# Fitting a minibinder to the endoribonuclease YbeY

The surface of YbeY covered by this 81-residue minibinder is a stretch of β-sheet bearing aromatic side chains and an aspartate, bordered by a helix and a polar loop. The binder meets it with strands and loops of its own.

Target sequence: MKQMENSFVEINRKFLNIIKPQIIKNCAMASLDIGSKSKCKETISISVITKSKMVELNKQFLQENHPTDVLAFPYSENWFFGRPVKNTKRDGEQKNHLGDIFLCFPIVEEQSKTLNTGLNLEINIMVAHGTLHLLGYDHETSDDQKEMIEKTVEIIKHLKLDHIKAKLSLEKRNE

Starting binder sequence: MDVDFDDEDLIFFIRVFGKTKKGPSLDIVEVKRKDVESAEELEALARKIVREKGGKAASIRVRKKNSNEPDSFVSELLPPQ

Computed backbone of the complex, before any changes:
Amino acid sequence: MKQMENSFVEINRKFLNIIKPQIIKNCAMASLDIGSKSKCKETISISVITKSKMVELNKQFLQENHPTDVLAFPYSENWFFGRPVKNTKRDGEQKNHLGDIFLCFPIVEEQSKTLNTGLNLEINIMVAHGTLHLLGYDHETSDDQKEMIEKTVEIIKHLKLDHIKAKLSLEKRNE
Amino acid sequence: MDVDFDDEDLIFFIRVFGKTKKGPSLDIVEVKRKDVESAEELEALARKIVREKGGKAASIRVRKKNSNEPDSFVSELLPPQ
Repeated sequence: MKQMENSFVEINRKFLNIIKPQIIKNCAMASLDIGSKSKCKETISISVITKSKMVELNKQFLQENHPTDVLAFPYSENWFFGRPVKNTKRDGEQKNHLGDIFLCFPIVEEQSKTLNTGLNLEINIMVAHGTLHLLGYDHETSDDQKEMIEKTVEIIKHLKLDHIKAKLSLEKRNE
Repeated sequence: MDVDFDDEDLIFFIRVFGKTKKGPSLDIVEVKRKDVESAEELEALARKIVREKGGKAASIRVRKKNSNEPDSFVSELLPPQ
């Protein structure tokens, strides 16, 4: 039970011929395994959505009228840099759920071209980024930013993707 | 909504999307099949839960109780009534 078999991945029908759900599942599992500093049993939910849907979500939850690349809804705020914080009171069938992630495919596709990462690499970076946020990583200080980049690069390397390109891109976009 | 309400082992997850001072948030309420009689009752209960939690939206998922399989999508409720 080291790998998350219960991750929910839903891809809007418009994108099913472009993105295979298994790519997203593999990245989510790698992100949970590498991002957690303890034995991880947690699950996440990832939905790949349209620009219009992301605009709707941003308007409701961030009071913004434009889409963003990724939006995360933590179920548990009981994580700090890959470690669970004690005193969670959850039970039931979803007790190990970290949260839900929404990826705006058109924005991610545009970013992949602007940043010259390519679509496959950019999708994996975004899934890893969202998952690490649910695991309590952030980038409020330069040390925190460095740790999050290092974990992302480690995930990308594990997936046998271009981790050198990922590192260079992540360092530049986080200036 | 394509749910087989004859399967008494079902458990529903009402996933309430909201906002706290720290940003977007998720809450999940579990509802056993035996506690609702129909899809219409399930949807009404979900809207009530969204209002009670101060949420903005919900989705409903379903799984067989104690299964290791992923949840299945049931419906989405945006915005709350």

Every structure and binding outcome here is computed, and none comes from an experiment. Each round makes substitutions in the baseline, the best binder so far. Residues belong to the binder unless marked as the target's.

## The central strands and nearby loops

Round 1. Leu26 lies against target Phe73, Tyr75, Gly99 and Asp100 and shares a backbone hydrogen bond with target Pro74, while Leu78 grazes the target helix. Would Leu26→Phe with Leu78→Phe give a better binder?

Prediction: No, a far worse one, with no reliable bound pose. A ring may be too bulky at position 26, though either substitution could be responsible.

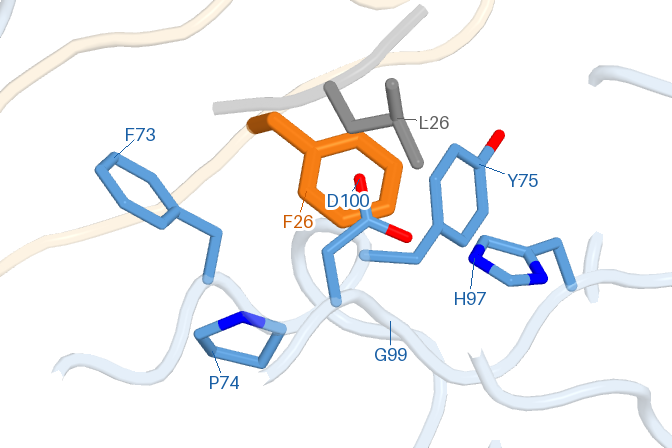
Leu26→Phe near target Phe73, Tyr75 and Asp100, with the old side chain gray, the new one orange and target residues blue. Throughout, dashed lines are the polar contacts of just the one model drawn; the description keeps to bonds found in a majority of the models.

Round 2. Arg15 forms a salt bridge with target Asp100 and hydrogen bonds with target Gln94 and His97, whereas Leu78 is peripheral. If only improvements are worth making, does Arg15→Glu with Leu78→Ile qualify?

Prediction: It doesn't; binding goes down. Ile78 makes no lasting contact, and Glu15 puts a negative charge beside target Asp100, probably turning attraction into repulsion.

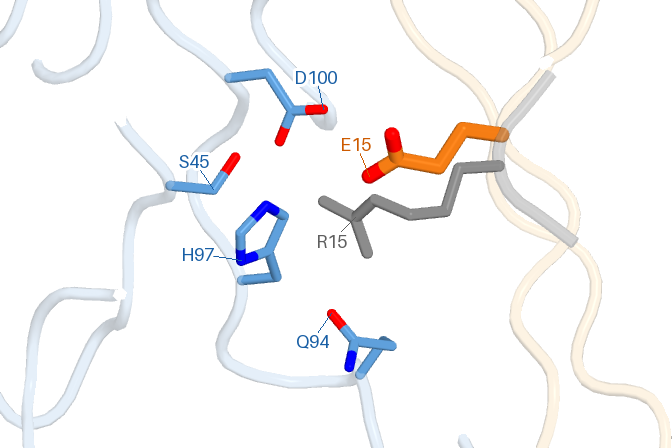
Arg15→Glu beside target Gln94, His97 and Asp100.

Round 3. Asp27 brushes target Tyr75 and Arg90, and Leu78 skims target Lys53 and Glu56. Is Asp27→Leu with Leu78→Phe a help, a hindrance or neither?

Prediction: A large hindrance. The binder has no dependable placement, which such light original contacts do not explain.

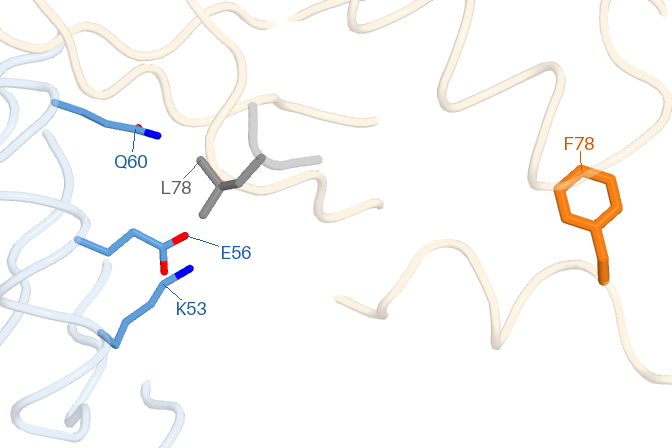
Leu78→Phe, overlaid on the baseline pose, near target Lys53, Glu56 and Gln60.

Round 4. In the binder's loops, the Asn66 backbone hydrogen-bonds to target Glu93, and Pro79 just reaches target Gln60. How do Asn66→Tyr and Pro79→Ser alter recognition?

Prediction: Recognition worsens. Neither new residue holds a contact, and Ile11 leaves target Glu93. New packing appears elsewhere, but perhaps too little to offset the looser hold on the target loop.

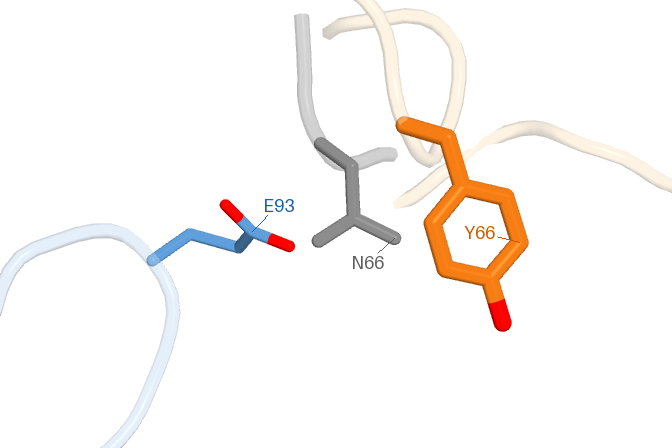
Asn66→Tyr beside target Glu93.

Round 5. Leu26 nestles against target Phe73 and Tyr75, and Glu76 forms a salt bridge with target Lys53. Would ordering Leu26→Trp with Glu76→Tyr yield a better binder?

Prediction: No, a much worse one, lacking a convincing pose. Crowding at position 26 is again plausible, although the charge at 76 disappears too.

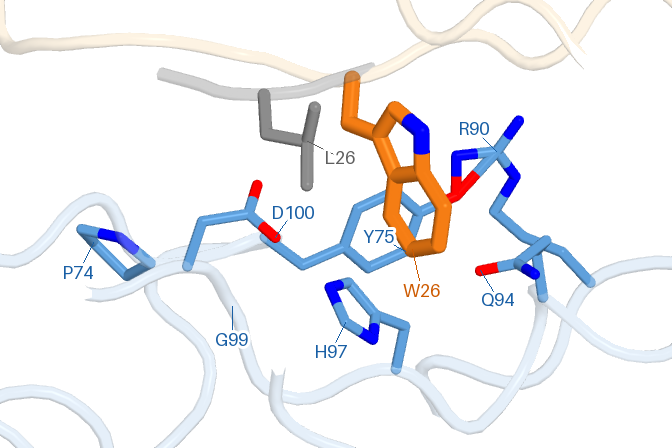
Leu26→Trp among target Pro74, Tyr75, His97 and Asp100.

## The aromatic patch and its polar surroundings

Round 6. Gly18 on the first strand and Ala57 on the third both lightly touch target Phe61. Does Gly18→Ala with Ala57→Pro earn a place on a tight budget?

Prediction: It doesn't; binding falls sharply, and no clear complex emerges. Proline lacks the backbone NH used in strand pairing, so the binder's own sheet may suffer.

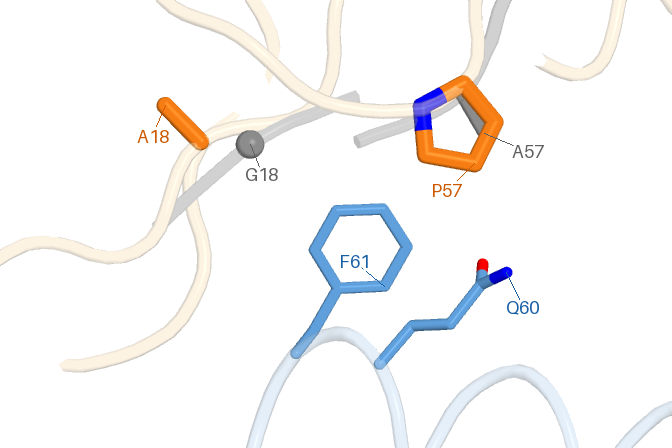
Ala57→Pro and Gly18→Ala near target Gln60 and Phe61.

Round 7. Pro24, on the second strand, rests on target Leu62 and Phe73, while Asn68 grazes target Asn6. Do Pro24→Tyr and Asn68→His help, hinder or do neither?

Prediction: They hinder greatly, leaving the pose uncertain. Tyrosine may be too large for this patch.

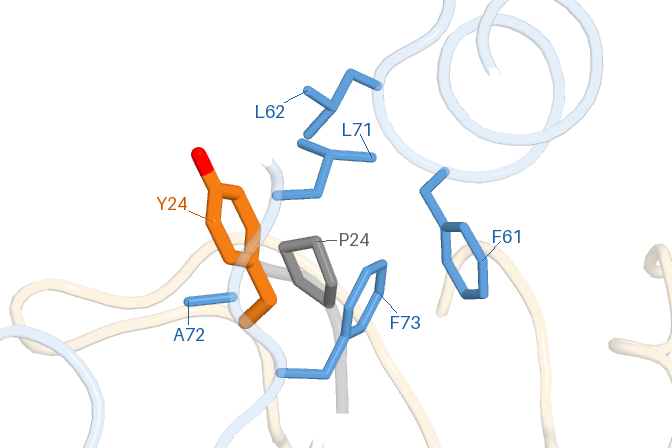
Pro24→Tyr near target Phe61, Leu62, Leu71 and Phe73.

Round 8. Glu30 lies on the target loop, hydrogen-bonding to the backbone of its Glu93 and Gln94. Arg61 touches target Phe8 and hydrogen-bonds to target Ser45. What do Glu30→Tyr and Arg61→Val do to recognition?

Prediction: It worsens severely, with no trustworthy pose. Removing polar anchors at two sites is a likely cause.

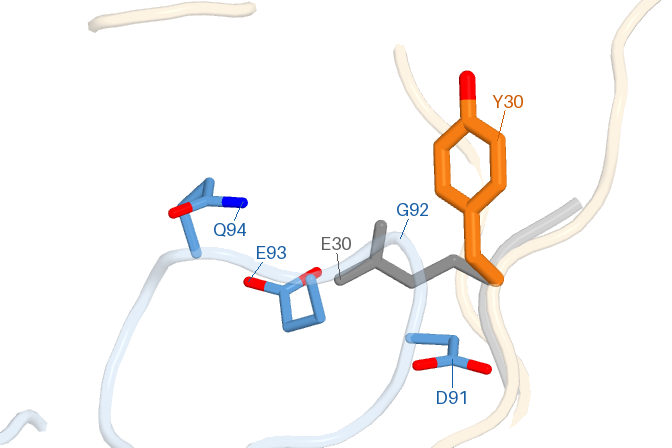
Glu30→Tyr beside target Gly92, Glu93 and Gln94.

Round 9. Arg15 pairs with target Asp100, while Arg61 and Asp71 hydrogen-bond to target Ser45 and Gln94 respectively. Would Arg15→Thr, Arg61→Met and Asp71→Ser make a better binder?

Prediction: No, a far worse one that finds no settled position. Neither threonine nor methionine offers arginine's charge, which probably matters here.

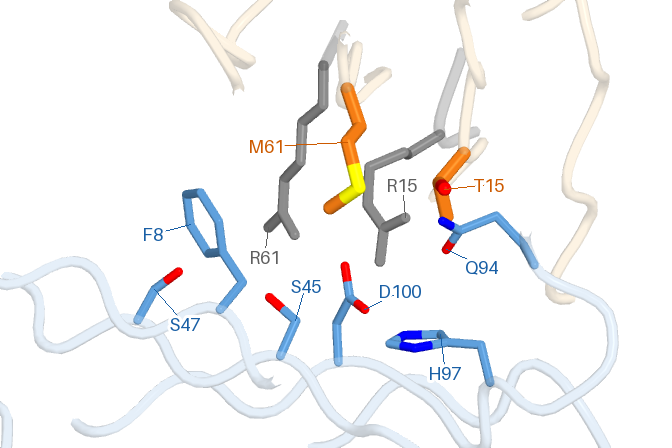
Arg61→Met and Arg15→Thr, overlaid on the baseline pose, with target Phe8, Ser45, Gln94 and Asp100.

Round 10. Pro24 touches target Leu62 and Phe73, while Ser59 on the third strand has no consistent partner. Does Pro24→Leu with Ser59→Ile qualify as an improvement?

Prediction: It qualifies; binding goes up, and both substitutions enter the baseline. Leu24 contacts target Phe61, Leu71 and Phe73, Ile59 meets target Phe102, and Arg61 gains a hydrogen bond to target Ser47. Burying more hydrophobic surface probably helps, though the credit cannot be divided.

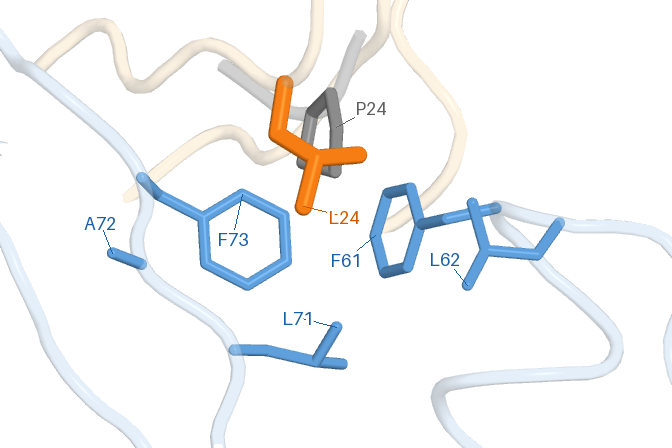
Pro24→Leu near target Phe61, Leu62, Leu71 and Phe73.

Round 11. Leu24 now spans target Phe61, Leu71 and Phe73, and Arg61 hydrogen-bonds to target Ser45 and Ser47. What is the verdict on Leu24→Val with Arg61→Met?

Prediction: A major hindrance, with no credible docking. Valine may fall short of the patch, and methionine cannot replace arginine's hydrogen bonds.

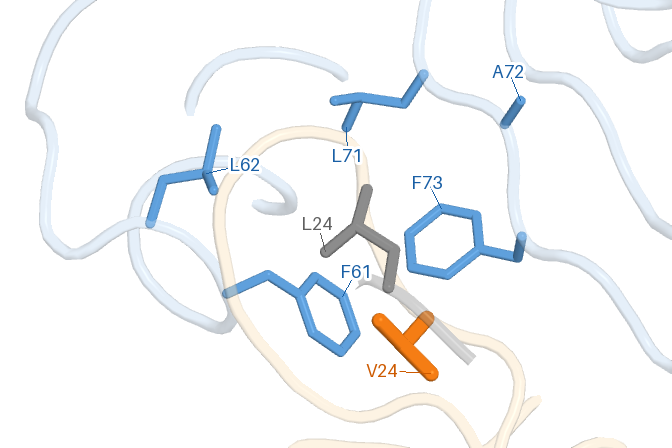
Leu24→Val, overlaid on the baseline pose, near target Phe61, Leu71 and Phe73.

## Across the target's sheet to its helix

Round 12. Arg15 holds target Gln94, His97 and Asp100, and the binder's own Phe73 leans on target Glu10 and Ser47. How do Arg15→Met and Phe73→Leu change recognition?

Prediction: It worsens. Leu73 touches target Glu10 and bonds to it through the backbone, but Met15 scarcely reaches target His97 and Asp100, and Ile59 leaves target Phe102. Arg61 takes over the salt bridge to target Asp100, apparently without making up the loss.

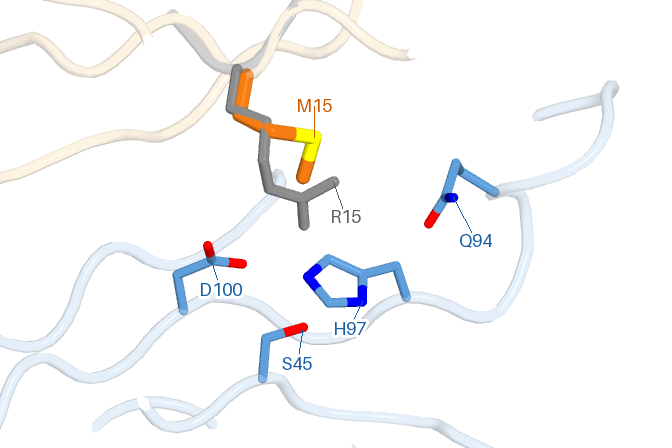
Arg15→Met beside target Gln94, His97 and Asp100.

Round 13. Leu24 sits on the aromatic patch, while Lys65 brushes target Glu93 and Pro70 skims target Ser7 and Phe8. Would Leu24→Asn, Lys65→Gln and Pro70→Ala deliver a better binder?

Prediction: No, a much worse one, with no reliable placement. Asparagine is close to leucine in size, but its polar amide is probably costly to bury here.

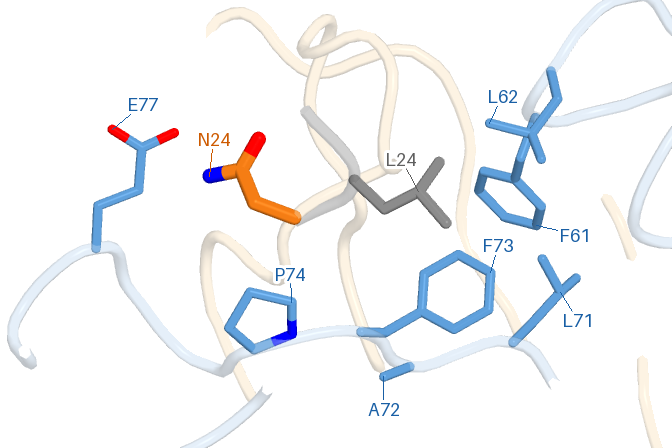
Leu24→Asn near target Phe61, Leu71 and Phe73.

Round 14. Asp27 grazes target Tyr75, binder Phe73 contacts target Glu10 and Ser47, and Leu77 rests on target Glu56 and Leu57. Are Asp27→Ser, Phe73→Met and Leu77→Tyr worth paying for?

Prediction: They aren't; binding goes down. Ser27 and Met73 make only faint contacts. Tyr77 reaches target Lys53, Leu57 and Phe102 while Ile59 loses that same ring, suggesting that one contact is merely traded for another.

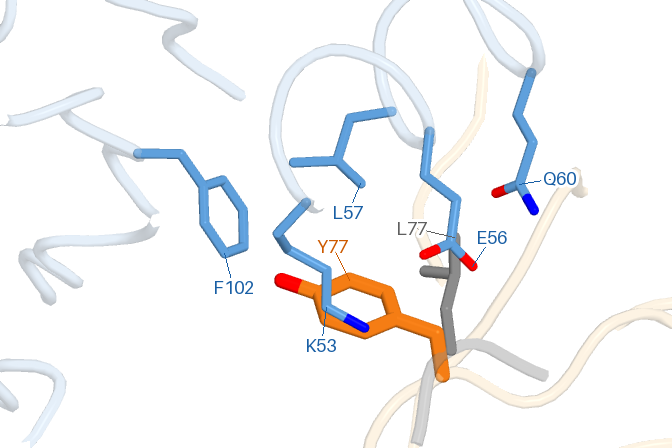
Leu77→Tyr near target Lys53, Leu57 and Phe102.

Round 15. Gly18 lightly touches the aromatic patch, Asp27 brushes target Tyr75, and Arg61 bonds to target Ser45 and Ser47. Are Gly18→Ile, Asp27→Lys and Arg61→Ile a help, a hindrance or neither?

Prediction: A severe hindrance, leaving no well-defined complex. Every variant replacing Arg61 fares this way, which implicates its polar tip, although it never changes alone.

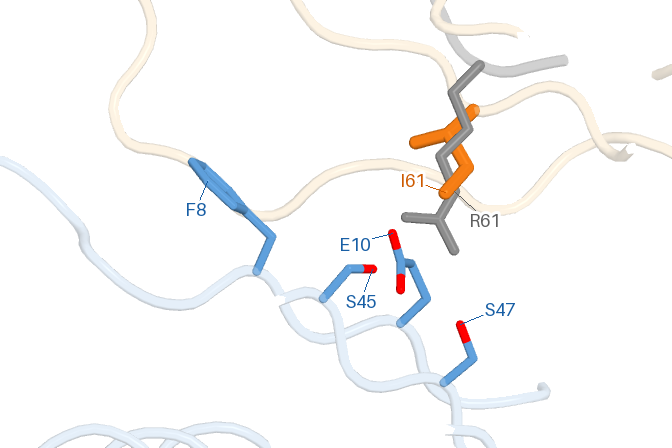
Arg61→Ile near target Phe8, Glu10, Ser45 and Ser47.

Round 16. Arg15 pairs with target Asp100, and Glu76 lies by the helix, where it pairs with target Lys53 in the starting design. How does recognition respond to Arg15→Gln with Glu76→Lys?

Prediction: It deteriorates greatly, and the pose is unresolved. Glutamine cannot form a salt bridge, and target Lys53 may repel the new lysine.

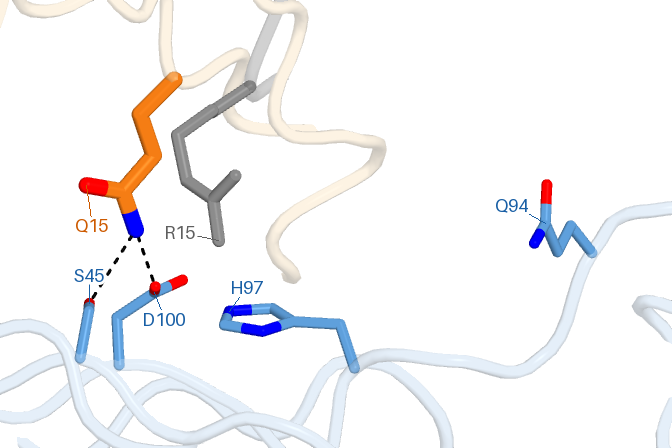
Arg15→Gln beside target Gln94, His97 and Asp100.

Round 17. Phe17 sits among target Phe61, Phe73, Asp100 and Phe102. Glu30 bonds to the backbone of target Glu93 and Gln94, and binder Phe73 lies on target Glu10 and Ser47. Would Phe17→Tyr, Glu30→Asp and Phe73→Ser give a better binder?

Prediction: Yes, a better one, and all three are kept. Tyr17 preserves the ring's contacts and adds a hydrogen bond to target Asp100. Asp30 retains the bond to target Glu93, while Asp71 picks up target Gln94. Ser73 hydrogen-bonds to target Glu10 through both backbone and side chain, and Arg61 forms a salt bridge there too. Supplying partners for these acidic groups probably helps, though no substitution is tested alone.

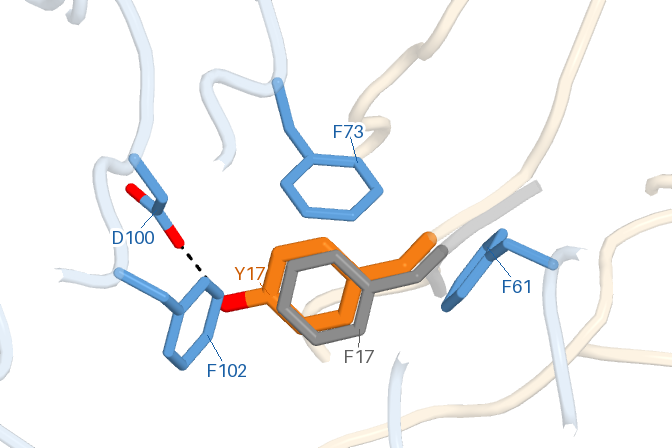
Phe17→Tyr among target Phe61, Phe73, Asp100 and Phe102.

## The whole interface

The best design comes from round 17 and is predicted to bind far better than the start. It carries Phe17→Tyr, Pro24→Leu, Glu30→Asp, Ser59→Ile and Phe73→Ser, and its interface is modelled with confidence.

Final binder sequence: MDVDFDDEDLIFFIRVYGKTKKGLSLDIVDVKRKDVESAEELEALARKIVREKGGKAAIIRVRKKNSNEPDSSVSELLPPQ

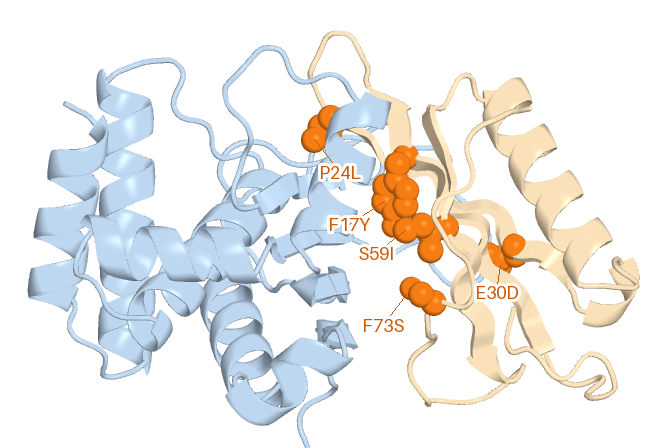
The final complex, with the target pale blue, the binder pale orange and side chains that differ from the start as orange spheres.

Because substitutions always come in groups, the lessons for single positions are inferences. On the target's hydrophobic surface, the predictions favor medium-sized aliphatic side chains: Leu24 against target Phe61, Leu71 and Phe73, Leu26 beside target Tyr75, and Ile59 on target Phe102. Tyr17 joins them with a ring whose hydroxyl can also serve target Asp100.

Around this core, they favor positive charges and hydrogen-bond donors facing acidic residues, with Arg15 at target Asp100 and both Arg61 and Ser73 at target Glu10. A carboxylate at position 30 holds the backbone of the target loop. They argue against replacing either arginine, putting aromatic rings at 24 or 26, using valine or asparagine at 24, or introducing proline into the third strand.